User: The target is a Suppressor of fused-like domain-containing protein from Hymenobacter.

Target sequence: MTHHYSLEHLQRHLEGQWQAPGRRIRWEQGPTSKLHPDFRVVEFEPGDKHDFWIYSTLGMSLDLEGRPIELHLFAPQQNLNLVELLVAAAAFHRTEAPLALHHTLNLGRPWLPGSACDHGLIAVPYLDGPDLELLRTPQGVVSNYWLIPITESERDFKVRMGWEELEDMFEVSGLDYLDPNRPACV

Starting binder: VKNNIVRLLDKDGNFIEETTYAEARRQLKEAYKKDKSIENKQKLFTLLMTEFGLKEGEKFEVVF

Structure prediction before any mutation:
Amino acid sequence: MTHHYSLEHLQRHLEGQWQAPGRRIRWEQGPTSKLHPDFRVVEFEPGDKHDFWIYSTLGMSLDLEGRPIELHLFAPQQNLNLVELLVAAAAFHRTEAPLALHHTLNLGRPWLPGSACDHGLIAVPYLDGPDLELLRTPQGVVSNYWLIPITESERDFKVRMGWEELEDMFEVSGLDYLDPNRPACV
Amino acid sequence: VKNNIVRLLDKDGNFIEETTYAEARRQLKEAYKKDKSIENKQKLFTLLMTEFGLKEGEKFEVVF
């Protein structure tokens, strides 16, 4: 089933949930030909609701079969290199293989300089909750998932033990998702 | 991008192969179709990430 959903509606949803305007980000490098022509990335500045930067896709799943997903990530500072992670995920999702909840990605580089987190995990945005996660439209539900930077050892643990076990470890250790120098929890 | 040369290395840094980006992608997609493991899927993603550093005519290293 091909899904078509309103990017304008999605952006207003995210702006309402994060209480901040989204600014469209320009980029010139990477797999631009592998993206839907209407695909965008938006940046949200820190505000009253969140004291950090947020980057989100708009249109990651346009004209693809299956339930539409979008990805977002958090950052301690403005960093446009993070746009590349989202662009790569969207391009991969569209042209190489579908991404889904609890999938992991090997980024091939630290998400931020010096970080041991060189993988990504697609997770439910449990910090924001289901009101952010689920956008209900006449065409169906769009799922807004969180791309969490994780270490290789955490990726290996998830593969070996499963998502629920890794989630438990994140809860016990108090995942410091904004700290590029956070220690691995496993 | 299709004609850029990539040097493929394993996780320990050992040389695997030097080929074009397009051929590396073809091989990795073929391997993934044959074996839909997490490892093969992630190699495809890692290869895609190299597109952000590409300049015409440059060689790239890809570490799996």

Expert: All structures and binding effects here are model predictions, so experiments might show something different.

User: How does F45A/E51D compare with the starting binder?

Expert: It ranks far worse, so the starting binder remains the template. Both positions lie in binder helix 2, where F45 nestles among target A88, A89, F92 and L105 to L107, and E51 forms a salt bridge with target K34. Alanine removes the ring and aspartate shortens the acid's reach. The variant has no reliable placement, and the two effects cannot be separated.

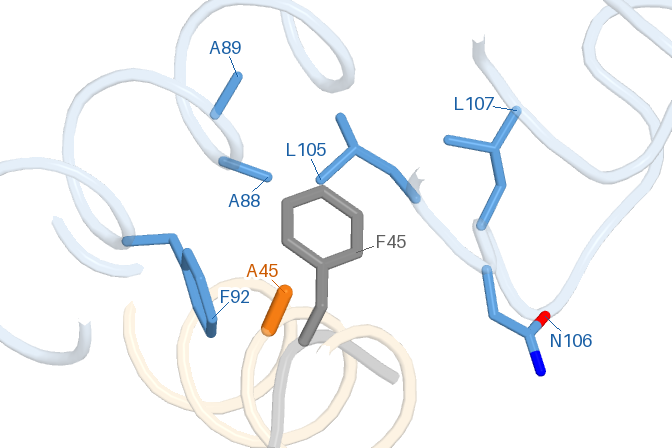
F45A is overlaid on the template's pose near target A88, F92 and L105, with the old side chain gray, the new one orange and target residues blue. Throughout, dashed lines are the polar contacts of just the one model drawn; some don't hold up in repeat predictions, and the text doesn't count them.

User: What does I38E do?

Expert: This substitution is predicted to be advantageous and enters the template. In helix 2, I38 rests against target V159, whereas glutamate makes a hydrogen bond to target T104 and a salt bridge with K158. Binder Q42 also gains contact with target L105 and a hydrogen bond to the N106 backbone. An acid probably suits this spot because it engages polar partners that isoleucine cannot.

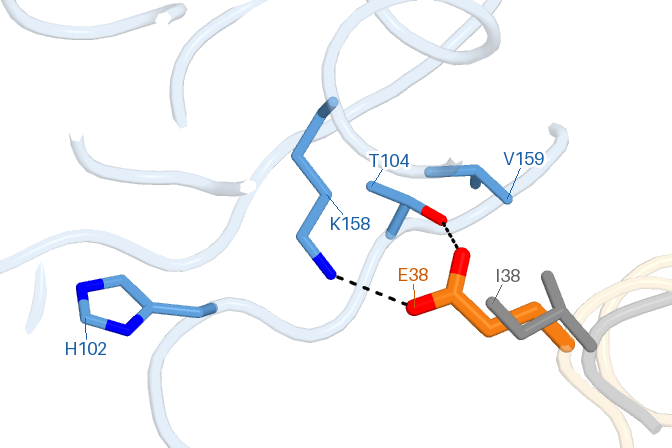
I38E is shown with target T104, K158 and V159.

User: What about E38K/Q42V on that template?

Expert: The pair ranks far worse and is set aside. Lysine puts a positive charge where E38 pairs with target K158, while valine cannot make the side-chain hydrogen bonds that link Q42, also in helix 2, to target T104 and N106. Either could matter, but no dependable complex emerges to show which.

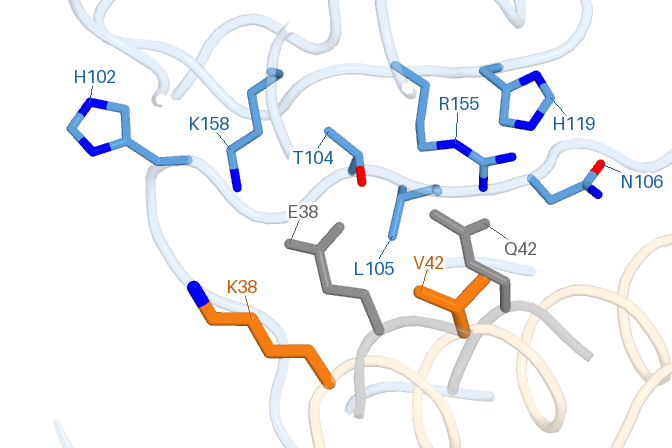
E38K/Q42V appears beside target T104, N106, R155 and K158.

User: And F45I/L48Y?

Expert: It ranks worse, leaving the template unchanged. L48 normally sits one helical turn from F45, against target P31, K34, A88, A91 and F92. The variant docks differently: I45 meets target M169 and V172, and Y48 hydrogen-bonds to target D168. A smaller residue at 45 and a larger, more polar one at 48 may fit the original hydrophobic patch poorly.

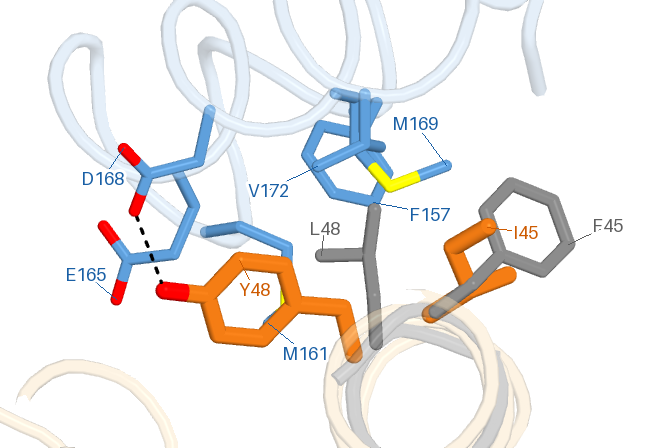
F45I/L48Y is shown near target D168, M169 and V172, with the template overlaid on the variant's pose.

User: How does E51A fare?

Expert: It is predicted to be tolerated, ranking about the same, and is not adopted. Alanine gives up the salt bridge to target K34 and the contact with G30, and only grazes P31. Elsewhere, binder M49 and K29 gain contacts while T46 and L48 lose some. The salt bridge appears dispensable, or those adjustments offset its loss.

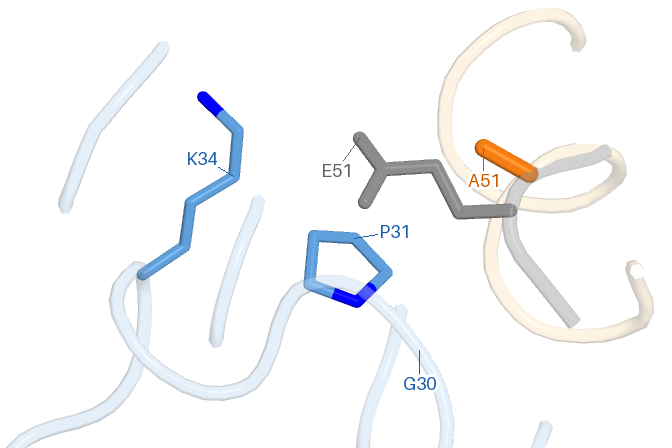
E51A is drawn with target G30, P31 and K34.

User: What happens with K29F/F45I?

Expert: This variant ranks far worse and is dropped. In helix 1, K29 forms a salt bridge with target E96 and a hydrogen bond to the T95 backbone, neither of which a phenylalanine side chain can supply. Isoleucine meanwhile removes the ring at 45. The binding geometry is uncertain, and neither substitution can be blamed alone.

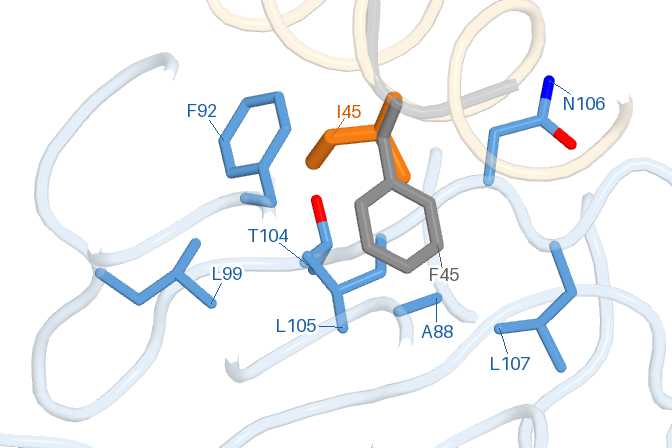
F45I is overlaid on the template's pose beside target F92, L105 and L107.

User: What does F45V do by itself?

Expert: It is predicted to be severely damaging, so F45 stays. No convincing bound arrangement is found, and here a single substitution is responsible. Valine is hydrophobic but short, and probably cannot reach from the target helix bearing A88 and F92 to the strand bearing L105. Its branching near the backbone also suits a helix less well.

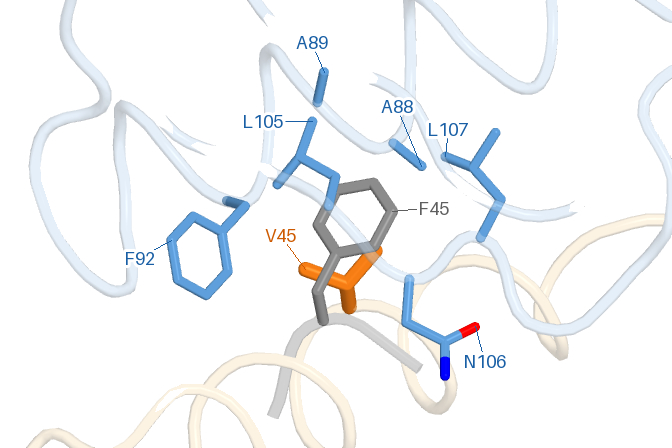
F45V is shown with target A88, A89, F92 and L105 to L107.

User: How about L44G/M49W?

Expert: The template stands, as this pair ranks far worse. In helix 2, L44 leans on target F92, and M49 on target L107 and R109. Glycine removes a side chain and tends to loosen helices, while tryptophan may be too bulky to replace flexible methionine. Both explanations are inferences, since the variant cannot be placed reliably.

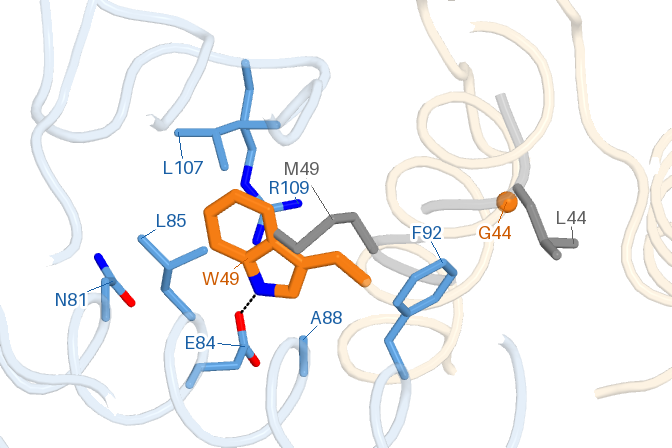
L44G/M49W appears with target L85, F92, L107 and R109.

User: Where does Q42Y/L44I rank?

Expert: It ranks far worse and is not kept. Q42 hydrogen-bonds to the target backbone at T104 and N106, an arrangement that a large tyrosine is unlikely to reproduce. Isoleucine preserves the hydrophobicity of L44 but changes the shape offered to target F92. Without a trustworthy complex, their shares in the decline are unknown.

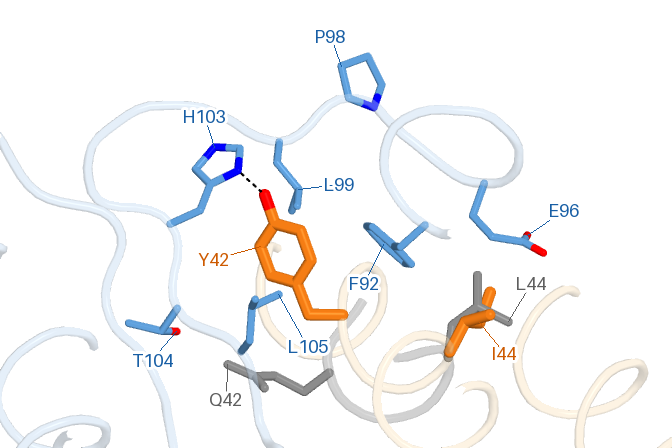
Q42Y/L44I is drawn near target F92, H103, T104 and L105.

User: What is the effect of N3D/Y32M?

Expert: The variant ranks better and becomes the template. Binder position 3 lies in a loop and has no lasting target contact with either residue. In helix 1, Y32 lies against target A97, which methionine only brushes. These contacts do not explain the gain, and neither substitution can take the credit alone.

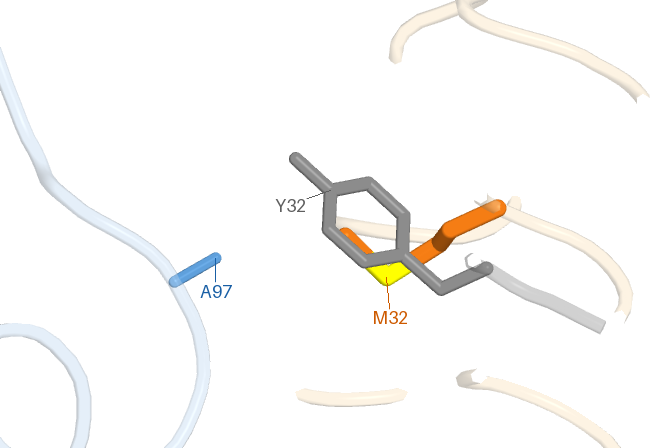
Y32M is shown beside target A97.

User: How does F45V behave on this template?

Expert: Again it ranks far worse and is rejected. F45 occupies the same hydrophobic patch as before, and the valine variant again lacks a credible docking position. The substitutions at 3 and 32 evidently do not make up for losing the ring.

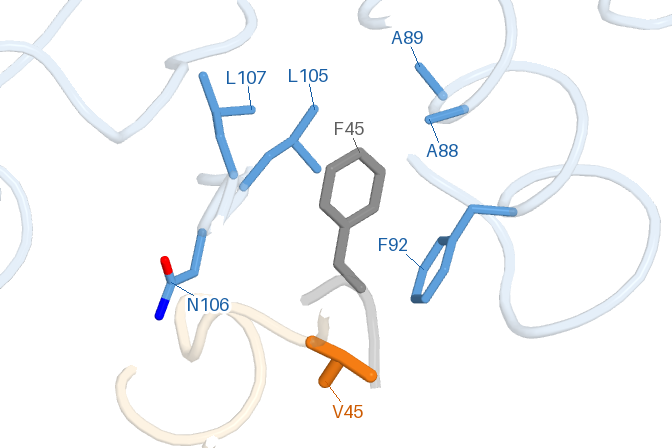
F45V is overlaid on the template's pose among target A88, F92, L105 and L107.

User: And F45K?

Expert: Lysine is predicted to be highly damaging, and the template keeps F45. The binder shifts, with K45 touching target M169 and V172 instead of the patch around F92. Lysine has length, but burying its charge among nonpolar side chains would probably be costly, and it offers no broad, flat face.

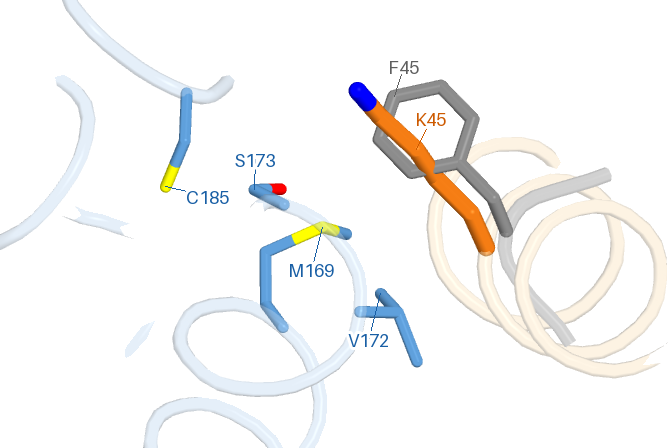
F45K appears near target M169 and V172, with the template overlaid on the variant's pose.

User: What comes of K41F/F52T?

Expert: This pair ranks worse and is not carried forward. In helix 2, K41 lies along target F92 and hydrogen-bonds to H103 and the P98 backbone. Phenylalanine touches target F92, A97, L99 and H103 but forfeits those bonds. Binder loop residue F52 covers target Q29 to P31, E84, V87 and A88, of which threonine retains only P31 and A88. Binder T46 also loses its hydrogen bond to target N106. Lost polar anchoring, thinner packing or both could be responsible.

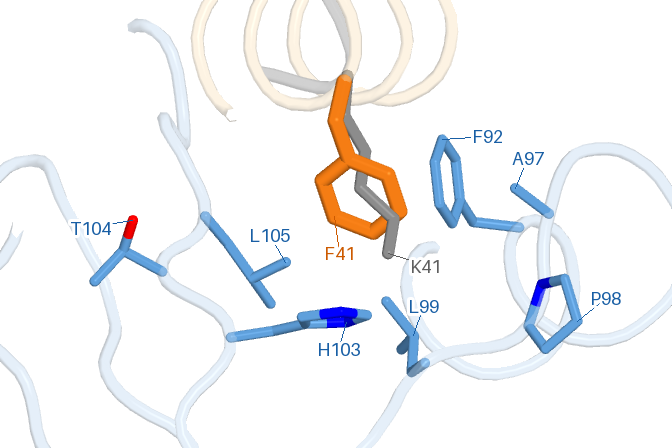
K41F is shown with target F92, A97, P98, L99 and H103.

User: How does K41L/F45V compare?

Expert: It ranks far worse, so the template is unchanged. Leucine cannot form the hydrogen bonds of K41, valine removes the ring at 45, and the complex is poorly defined. Because F45V alone is already so damaging in the predictions, this says little about K41L.

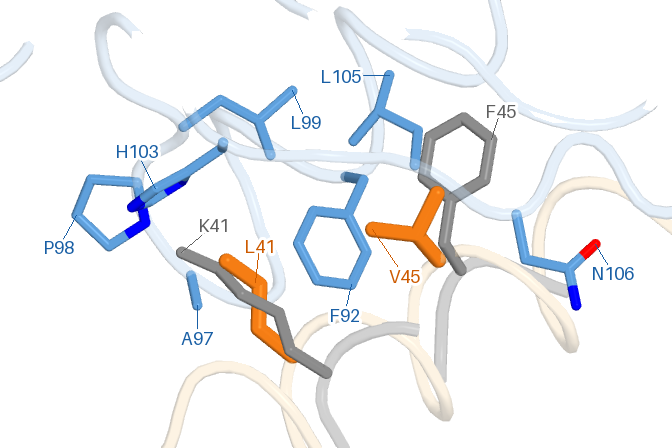
K41L/F45V is drawn with target F92, P98, H103 and L105.

User: What about V1M/E51A?

Expert: The combination is predicted to be advantageous and becomes the template. At the binder's N-terminus, V1 has no persistent target contact, while methionine lightly touches target P31 and K34. A51 loses the glutamate's contacts, including the salt bridge to target K34. Binder K41 gains contact with target A97, and M49 with target L85, while binder K29 loses its salt bridge to target E96 and its hydrogen bond to T95. E51A alone is neutral on an earlier template, which suggests a role for V1M or the combination, but the contacts offer no clear explanation.

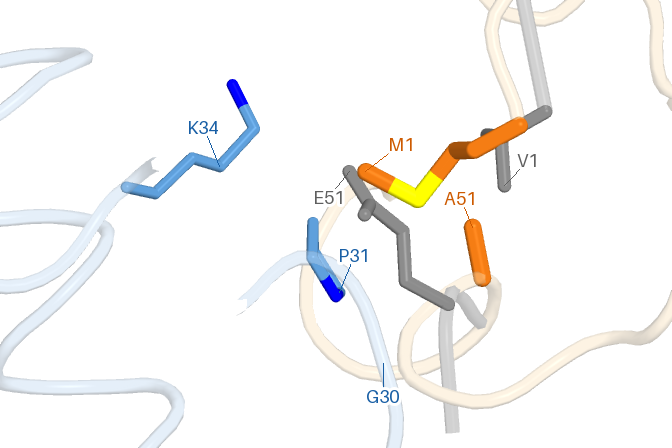
V1M/E51A appears with target G30, P31 and K34.

User: What does F45R/M49H do?

Expert: It ranks far worse and is discarded. In the template, F45 sits by target F92 and L105, and M49 by target L85 and L107. The variant relocates, with R45 against target M169 and V172 and H49 just skimming M169. Charged or polar side chains plausibly suit the original nonpolar surface poorly, although the effect of M49H is not isolated.

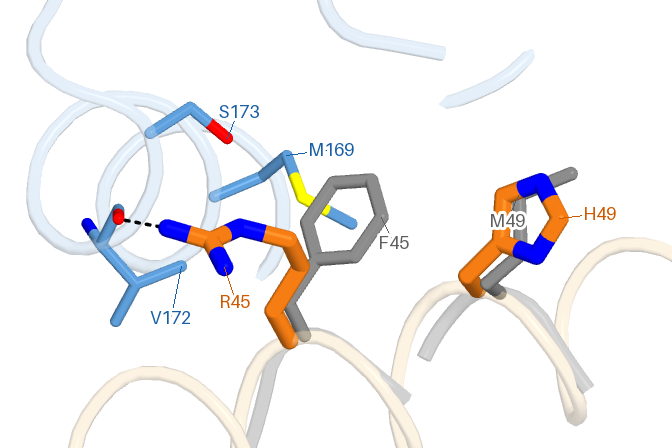
F45R/M49H is shown near target M169, V172 and S173, with the template overlaid on the variant's pose.

User: Which design ranks best overall?

Expert: The template carrying V1M/N3D/Y32M/I38E/E51A does. It ranks far better than the starting binder, and its interface is predicted with confidence.

Its sequence is: MKDNIVRLLDKDGNFIEETTYAEARRQLKEAMKKDKSEENKQKLFTLLMTAFGLKEGEKFEVVF

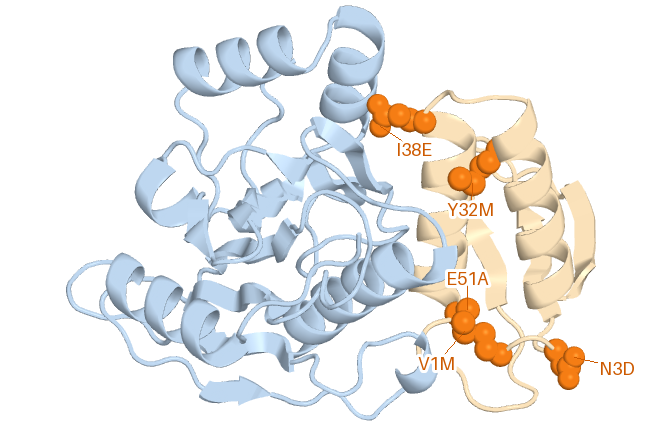
The whole complex shows the target in pale blue and the binder in pale orange, with side chains that differ from the start as orange spheres.

User: What does this target want from a binder?

Expert: The predictions favor a helix with a hydrophobic face and polar anchors beside it. The clearest preference is phenylalanine at binder position 45, against target A89, F92 and L105 to L107. Binder L44, L48, M49 and F52 extend that nonpolar surface. An acid is favored at 38, pairing with target K158 and T104. Hydrogen bonds also run from binder K41 to target P98 and H103, from Q42 to target T104 and R155, and from T46 to the target N106 backbone. Support for keeping 41, 42, 44, 48, 49 and 52 comes from contacts and paired substitutions, and for 46 from contacts alone. The acid at 51 appears optional.

The predictions argue most strongly against small or charged residues at 45. More tentatively, they disfavor a positive charge at 38, loss of the hydrogen bonds at 41 and 42, glycine at 44, bulky rings at 48 and 49, and a small residue at 52.